# Designing a minibinder against elongation factor P

The target is elongation factor P from Myxococcia: MYDTTNFRKGLKIEMDGNLWQIVEFQHVKPGKGGAFVRTRIKNMLTAQVIDRTFRSGDKVGAPDCEEVDATFLYYDGDFHFMNTESYDSFAIPEDVIGTDRNFLVEQTQVQVLMYNQRPVAIELPNFIVADITECLPAVAGNTATGATKPVTVVTGYELQVPLYIKEDDRLKIDTRDGSFVERFKD

The starting binder is: QSEEEEELNRVLEKLAKLLAENGGDSKMAENIVKVLASKSFKKMSAKQHARVLKMFLKFIEKRAEKNKQ

Structure prediction before any mutation:
Amino acid sequence: MYDTTNFRKGLKIEMDGNLWQIVEFQHVKPGKGGAFVRTRIKNMLTAQVIDRTFRSGDKVGAPDCEEVDATFLYYDGDFHFMNTESYDSFAIPEDVIGTDRNFLVEQTQVQVLMYNQRPVAIELPNFIVADITECLPAVAGNTATGATKPVTVVTGYELQVPLYIKEDDRLKIDTRDGSFVERFKD
Amino acid sequence: QSEEEEELNRVLEKLAKLLAENGGDSKMAENIVKVLASKSFKKMSAKQHARVLKMFLKFIEKRAEKNKQ
Repeated sequence: MYDTTNFRKGLKIEMDGNLWQIVEFQHVKPGKGGAFVRTRIKNMLTAQVIDRTFRSGDKVGAPDCEEVDATFLYYDGDFHFMNTESYDSFAIPEDVIGTDRNFLVEQTQVQVLMYNQRPVAIELPNFIVADITECLPAVAGNTATGATKPVTVVTGYELQVPLYIKEDDRLKIDTRDGSFVERFKD
Repeated sequence: QSEEEEELNRVLEKLAKLLAENGGDSKMAENIVKVLASKSFKKMSAKQHARVLKMFLKFIEKRAEKNKQ
């Protein structure tokens, strides 16, 4: 059990059968009435963000959760990972991964949020390197749409890249917004 | 056979040797077999194969260093 004195940015709490993370909090000591804590909390399973006010001293559950380092291995309808410390493998369903699938290339290092010993979310690295599977030649003048063109990478993700990118290049991609960063060397 | 395939074979030989020398860690060996049998690995290019197997080499080498402690 936690109480409001334990609150910190990033703390995971269990409340009303849900796993929440404290995004922001503020202790308030009014001139009259009891002290309270205003919070903004995120449901870690649905991504819903709400504001919640607690009275100072209110208790919340301390969830059975941890973050583990893992490496993405392969996809076969589920996404399979290996814990990098224990070497145990585990699968995460596609509906938990969601759009993060666009950035899961071989060897991607992630952090996995485990809740009640089950994987419920991943955190991608800020950057990944992906091979191209479809890339149109740079044909200026006929079909030019500006300084960029679409390419598709091995995960099926499509992004805009500079015209100088060729089919045999590898791309460094920012996973936070899906944007092209640079052509990866080596 | 390409130079990429020869590189892959060298990596596989090194991996097999390190696994034998380290007592064939059963969890790591199971993970390697699962990856090699997967549809996604079979669809990979030779370059992607080499990168995946080199990843396993690094994990085995790391484990070997821990076992010396």

All structures and binding outcomes here are computational estimates, and none has been measured.

## Helices 2 and 4 against the target's strands

The first variant changes the binder's N to H at position 31, M to N at position 55 and R to V at position 63. It ranks far lower than the parent sequence, meaning the best design so far. In the parent, N31 on helix 2 lies against the target's M82 and hydrogen bonds to its S89 and Y87 backbone. On helix 4, M55 rests on target T71 and Q107, and R63 on target Y87. The variant cannot be placed reliably, so its contacts are unknown. Reshaping a hydrogen-bonding residue while shortening two packing side chains may remove too much support.

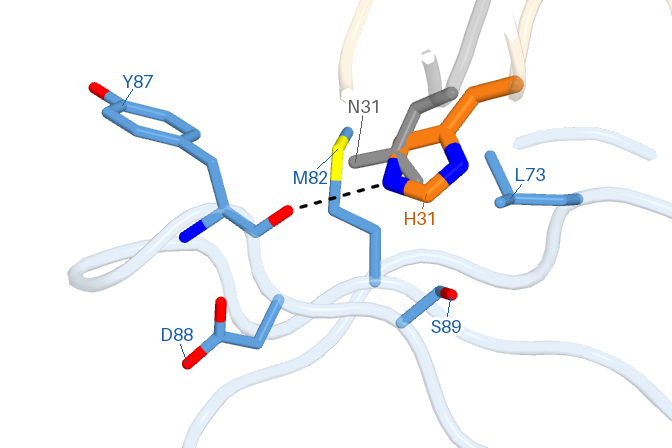
N to H at binder position 31 near target M82, Y87 and S89, with the old side chain gray, the new one orange and target residues blue. The close-ups each come from a single predicted structure, whose polar contacts are dashed; some don't hold up in repeat predictions, and the text doesn't count them.

With V to A at position 35, Q to Y at position 48 and F to W at position 59, binding is predicted to weaken sharply. The parent's V35 sits on target L73 and Y74, F59 covers target M82, T84 and Y87, and Q48 only grazes the target. No dependable binding mode emerges. Alanine might leave a hydrophobic gap, while the larger rings might crowd the helix 4 face.

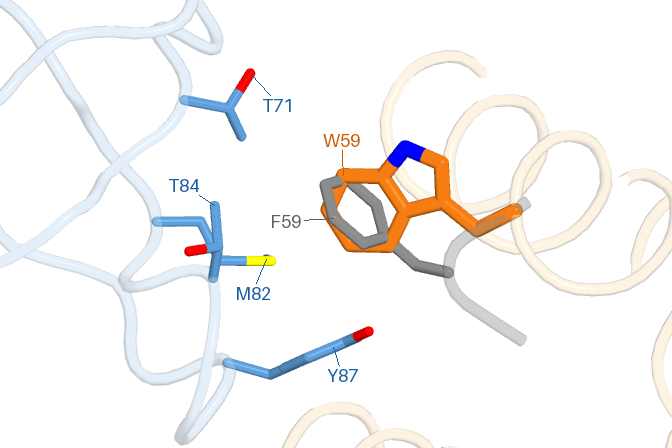
F to W at binder position 59, beside target T71, M82, T84 and Y87.

Pairing K to I at position 27 with V to K at position 35 is predicted to be severely damaging. In the parent sequence, K27 on helix 2 leans on target Y87 and forms a salt bridge with target D88, which isoleucine cannot do. Lysine at 35 would bring a charge to the hydrophobic contact with target L73 and Y74. Either could hurt, though the variant's placement is too uncertain to tell.

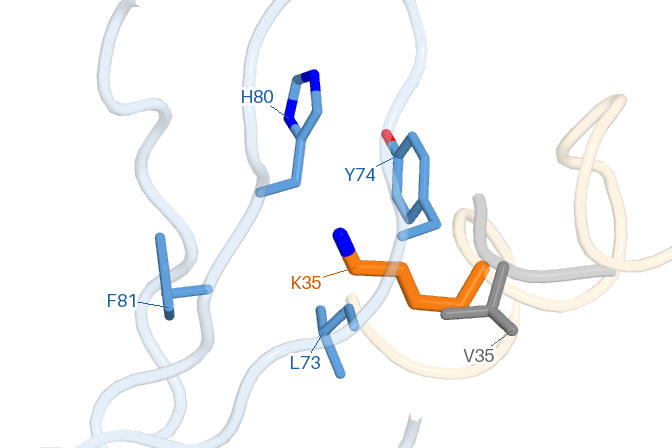
V to K at binder position 35, overlaid on the parent's pose near target L73, Y74 and H80.

Next come S to V at position 38 and F to W at position 56, a combination that is far inferior by the score. The parent's loop residue S38 touches target Y74, and F56 on helix 4 just reaches target L73 and M82. Extra hydrophobic bulk could in principle extend both contacts, but the model finds no convincing arrangement. There may be too little room for it.

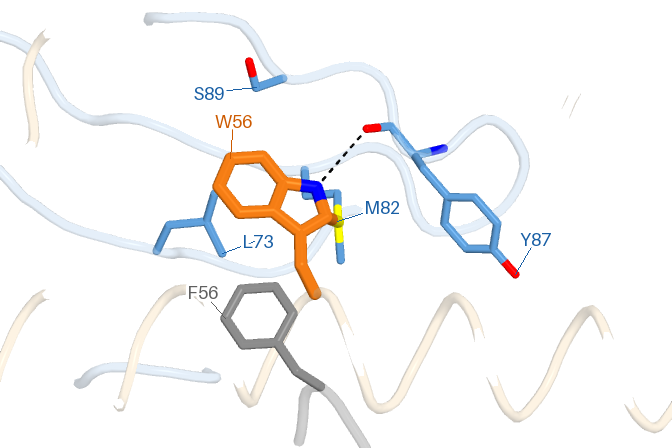
F to W at binder position 56, with target L73, M82, Y87 and S89.

Substituting K to R at position 27 and F to R at position 56 makes the modelled interface deteriorate greatly. Arginine at 27 keeps the charge that pairs with target D88, whereas at 56 it introduces one near the target's nonpolar L73 and M82. Chemistry makes position 56 the likelier culprit, but there is no trustworthy complex to check.

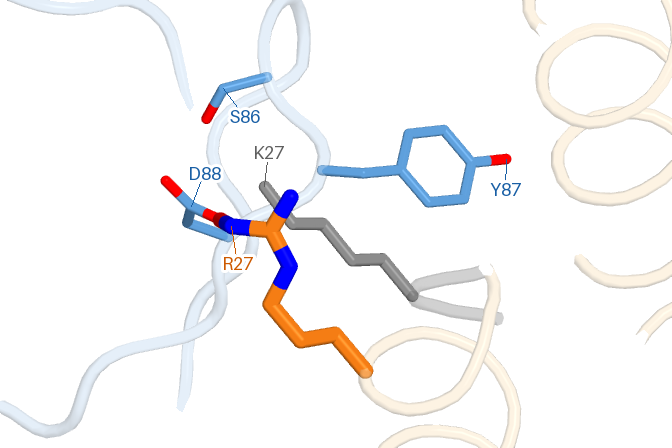
K to R at binder position 27, near target S86, Y87 and D88.

A variant with K to R at position 27, V to F at position 35 and R to E at position 63 ranks lower, and its docking is unresolved. Phenylalanine needs more space than valine against target L73 and Y74. Glutamate is shorter than the arginine that lay on target Y87, and its negative charge is generally a poorer partner for an aromatic face.

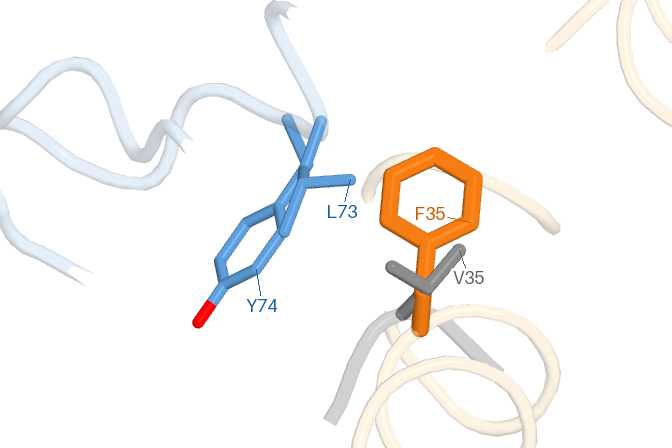
V to F at binder position 35, superimposed on the parent's pose beside target L73 and Y74.

Changing N to Y at position 31, V to I at position 35 and R to M at position 51 is predicted to weaken binding greatly. The parent's R51, on helix 4, forms a salt bridge with target D131 and a hydrogen bond from its own backbone to target Q107, but also lies against the target's positive R170. Methionine would remove both the repulsion and the salt bridge, and tyrosine probably cannot reproduce the compact hydrogen bonding of N31. Without a reliable placement, these remain guesses.

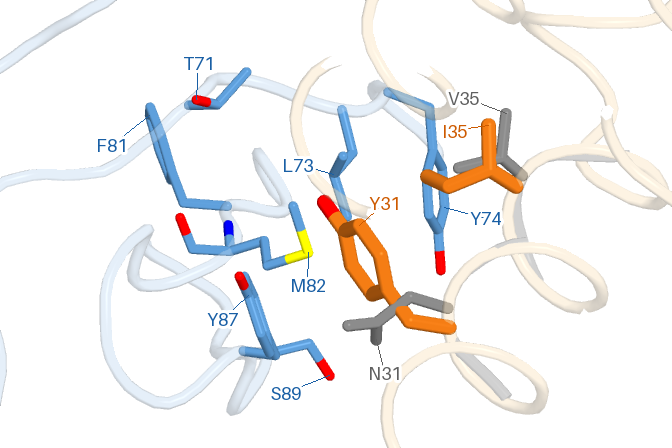
N to Y at binder position 31 and V to I at position 35, laid onto the parent's pose near target L73, Y74, M82, Y87 and S89.

M to A at position 28 together with R to Q at position 51 ranks far below the parent sequence. Alanine would give up most of the side chain that helix 2's M28 lays on target Y87, and glutamine has no charge to pair with target D131. The new contacts cannot be established, and the starting design remains the parent.

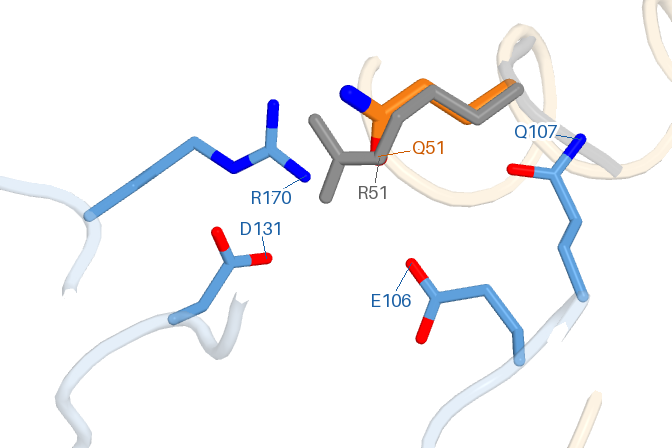
R to Q at binder position 51, overlaid on the parent's pose among target E106, Q107, D131 and R170.

## Around the target's L73, Y74 and Y87

The next variant carries E to P at position 3, M to L at position 44 and M to I at position 55. The modelled interface improves greatly, and this becomes the parent sequence. Loop residue 44 moves from target E106 to Y74, whose ring is a more natural partner for a hydrophobic side chain. Residue 55 keeps target Q107 and exchanges T71 for L73. Position 3, on helix 1, has no lasting target contact either way.

The whole binder also shifts. Its S40 gains target Y74, and N31 leaves target M82 to lie on Y87 and bond to the S86 backbone. Packing is lost between binder K27 and target D88, and between binder K34 and target Y74. Better hydrophobic coverage of L73 and Y74 is a plausible explanation, though no single substitution can take the credit.

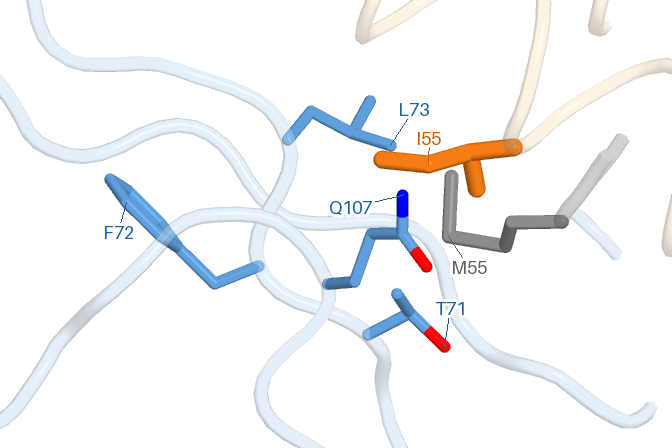
M to I at binder position 55, with target T71, F72, L73 and Q107.

On this parent, I to L at position 32 and F to V at position 41 are predicted to be highly damaging. I32 on helix 2 merely brushes target M82, as F41 on helix 3 does target Y74, and the variant has no well-defined binding mode. Such faint contacts do not explain so large a loss. These residues may help hold the binder's helices in place.

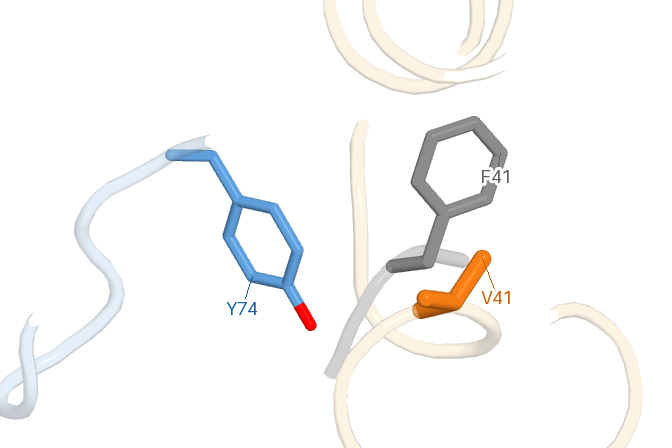
F to V at binder position 41, next to target Y74.

K to R at position 27, M to L at position 28 and K to G at position 39 are predicted to be tolerated, ranking about level with the parent, which is kept. R27 turns a glancing contact into a hydrogen bond with the target's S86 backbone, but binder N31 loses its bond there, so the effects may cancel. L28 rests on target Y87 as methionine did, and position 39 makes no persistent contact.

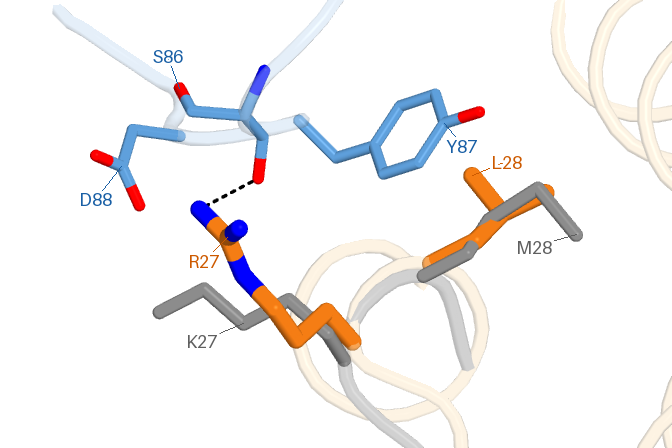
K to R at binder position 27 and M to L at position 28, beside target S86, Y87 and D88.

## Helix 4 over the target's M82

H to Q at position 49 with F to L at position 56 is superior by the score, and both substitutions carry forward. Position 49 has no stable contact with the target in either form. F56, which in this parent presses on target L73 and M82, becomes a leucine that keeps only M82. Meanwhile the backbone of binder F41 gains a hydrogen bond to target Y74. A smaller nonpolar residue may let the binder settle better, consistent with the poor results for variants with tryptophan or arginine here, although Q49 could contribute too.

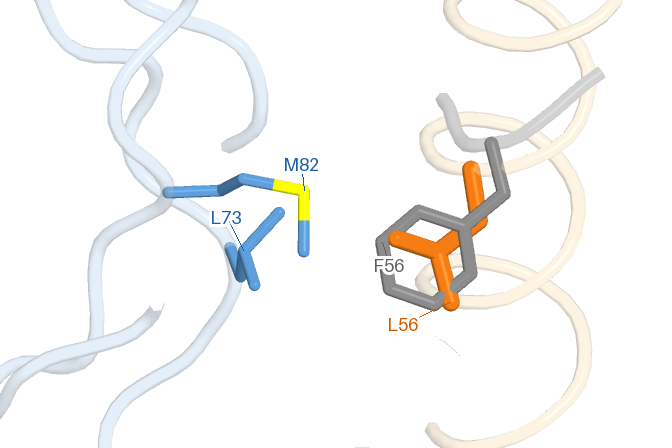
F to L at binder position 56, with target L73 and M82.

Adding K to A at position 47 and F to M at position 59 is predicted to strengthen binding, giving a new parent sequence. Neither residue at 47 engages the target steadily. M59 retains the ring's contacts with target T71, M82, T84 and Y87, and its backbone now hydrogen bonds to Y87. One turn along, binder R63 gains packing on target Y87 and a bond to the target's E85 backbone, while binder K58 eases off target Q107. Flexible methionine may seat this end of the helix better, but its effect is not separated from that of A47.

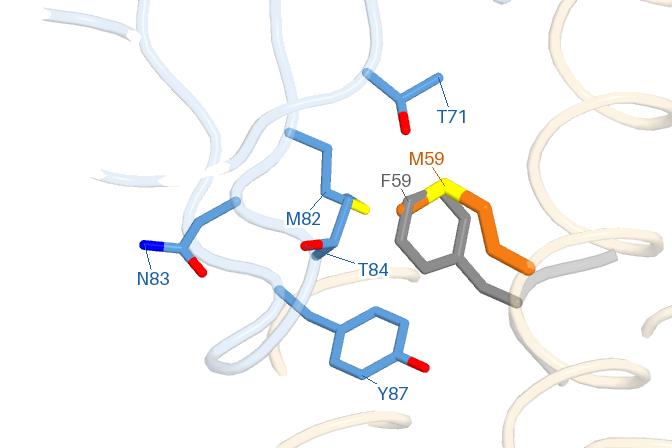
F to M at binder position 59, among target T71, M82, T84 and Y87.

## Helix 3, the adjoining loop and the flanking helices

With L to Q at position 44 and K to L at position 58, the ranking is essentially unchanged, so the parent stays. Glutamine still lies on target Y74, and residue 58 only skims target Q107 in either form. Binder S40 swaps its packing on Y74 for hydrogen bonds to target Y74 and H80, and binder Q48 comes onto Y74. This patch appears to accept a more polar arrangement.

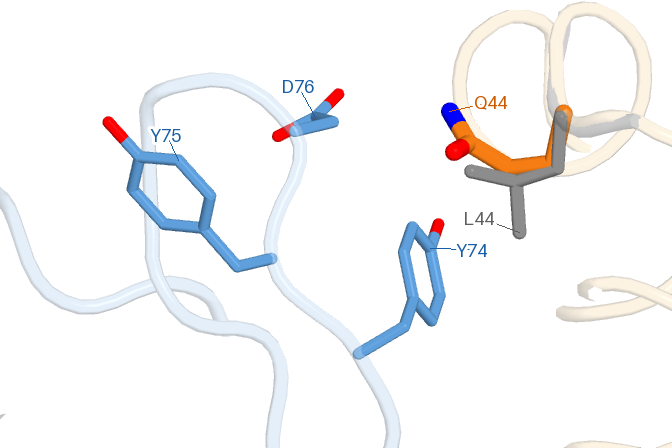
L to Q at binder position 44, near target Y74, Y75 and D76.

S to Y at position 40, F to L at position 41 and L to F at position 44 give a variant that is far inferior by the score. In the parent, all three positions engage target Y74, and S40 also hydrogen bonds to target D76. The variant docks differently, with Y40 bonding to target E106 and neither L41 nor F44 holding a contact. The new rings probably cannot fit around Y74 in the earlier orientation.

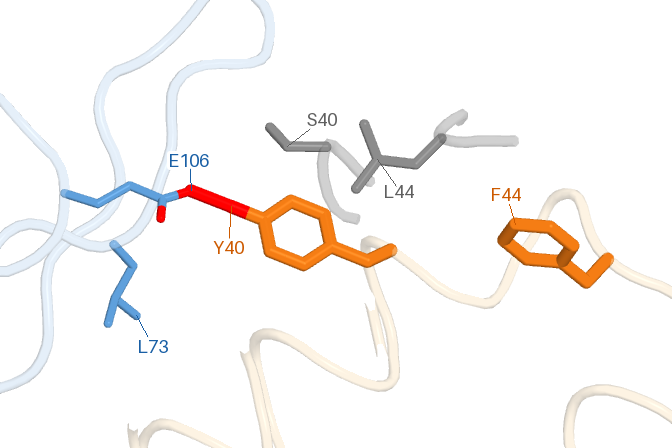
S to Y at binder position 40 and L to F at position 44, with the parent laid onto the variant's pose near target L73 and E106.

The modelled interface deteriorates with F to V at position 41 and I to V at position 55. V41 touches target Y74 but lacks the backbone hydrogen bond, and V55 keeps target L73 and Q107 while losing E106. Gains elsewhere do not compensate: binder N31 bonds to the target's Y87 backbone, V35 meets target M82 and K58 meets target Q107. Both variants with valine at 41 lose ground, suggesting that phenylalanine matters there, though neither tests it alone.

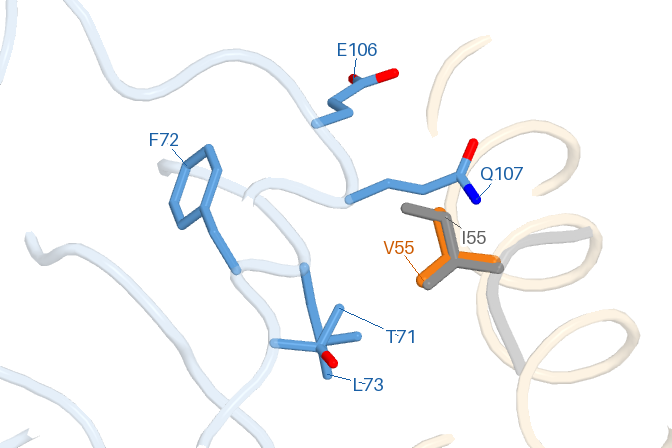
I to V at binder position 55, beside target L73, E106 and Q107.

A to M at position 16 and M to I at position 59 are predicted to be roughly neutral and are not carried forward. Position 16, on helix 1, has no regular target partner before or after. I59 keeps target T71 and Y87 but loses M82, T84 and the backbone hydrogen bond, and binder R63 loses its bond to target E85. The contacts do not explain why this costs so little, which cautions against treating those bonds as essential.

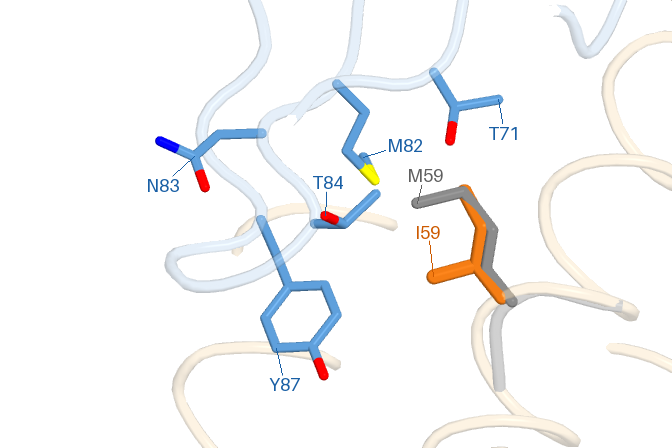
M to I at binder position 59, with target T71, M82, T84 and Y87.

Combining M to F at position 28 with S to M at position 40 ranks far lower than the parent sequence. F28 still meets target Y87, now joined by binder I32. M40 reaches target H80 but gives up serine's packing on target Y74 and hydrogen bond to target D76, and the backbone bond from binder F41 to Y74 also disappears. Disruption of this polar anchor is a likely cause, though the ring at 28 may share the blame.

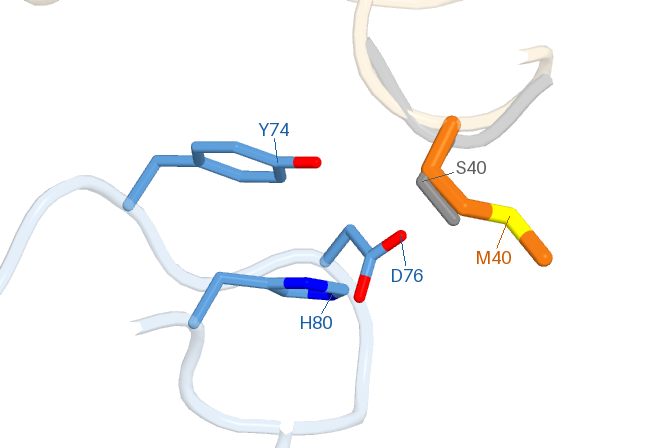
S to M at binder position 40, near target Y74, D76 and H80.

## The interface as a whole

The best design ranks far higher than the start. It combines E to P at position 3, M to L at position 44, K to A at position 47, H to Q at position 49, M to I at position 55, F to L at position 56 and F to M at position 59.

Its sequence is: QSPEEEELNRVLEKLAKLLAENGGDSKMAENIVKVLASKSFKKLSAAQQARVLKILLKMIEKRAEKNKQ

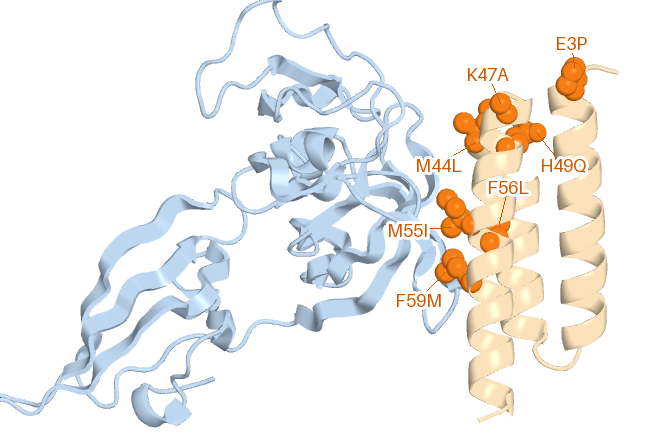
The final complex, with the target pale blue, the binder pale orange and side chains that differ from the start as orange spheres.

The predictions favor medium-sized nonpolar side chains along binder helix 4, with V52, I55, L56 and M59 covering the target surface around L73, Y74, M82 and Y87. Isoleucine also appears acceptable at 59. Arginines flank this strip, with R51 now forming a salt bridge to target E106 and R63 lying on target Y87.

Each of the two target tyrosines is best served by a mix of packing and hydrogen bonds. Near Y87, the predictions favor methionine or leucine at binder position 28 and the compact, polar N31, which bonds to target D88 and the S86 backbone. Near Y74, they favor a small hydrogen-bonding residue at 40 to reach target D76, phenylalanine at 41, and leucine or glutamine at 44.

They argue against bulky residues at binder positions 31 and 40, tryptophan at 56 or 59, arginine at 56, smaller side chains at 41 or 55, and replacing V35. Because every variant changes several residues together, these preferences for individual positions remain inferences.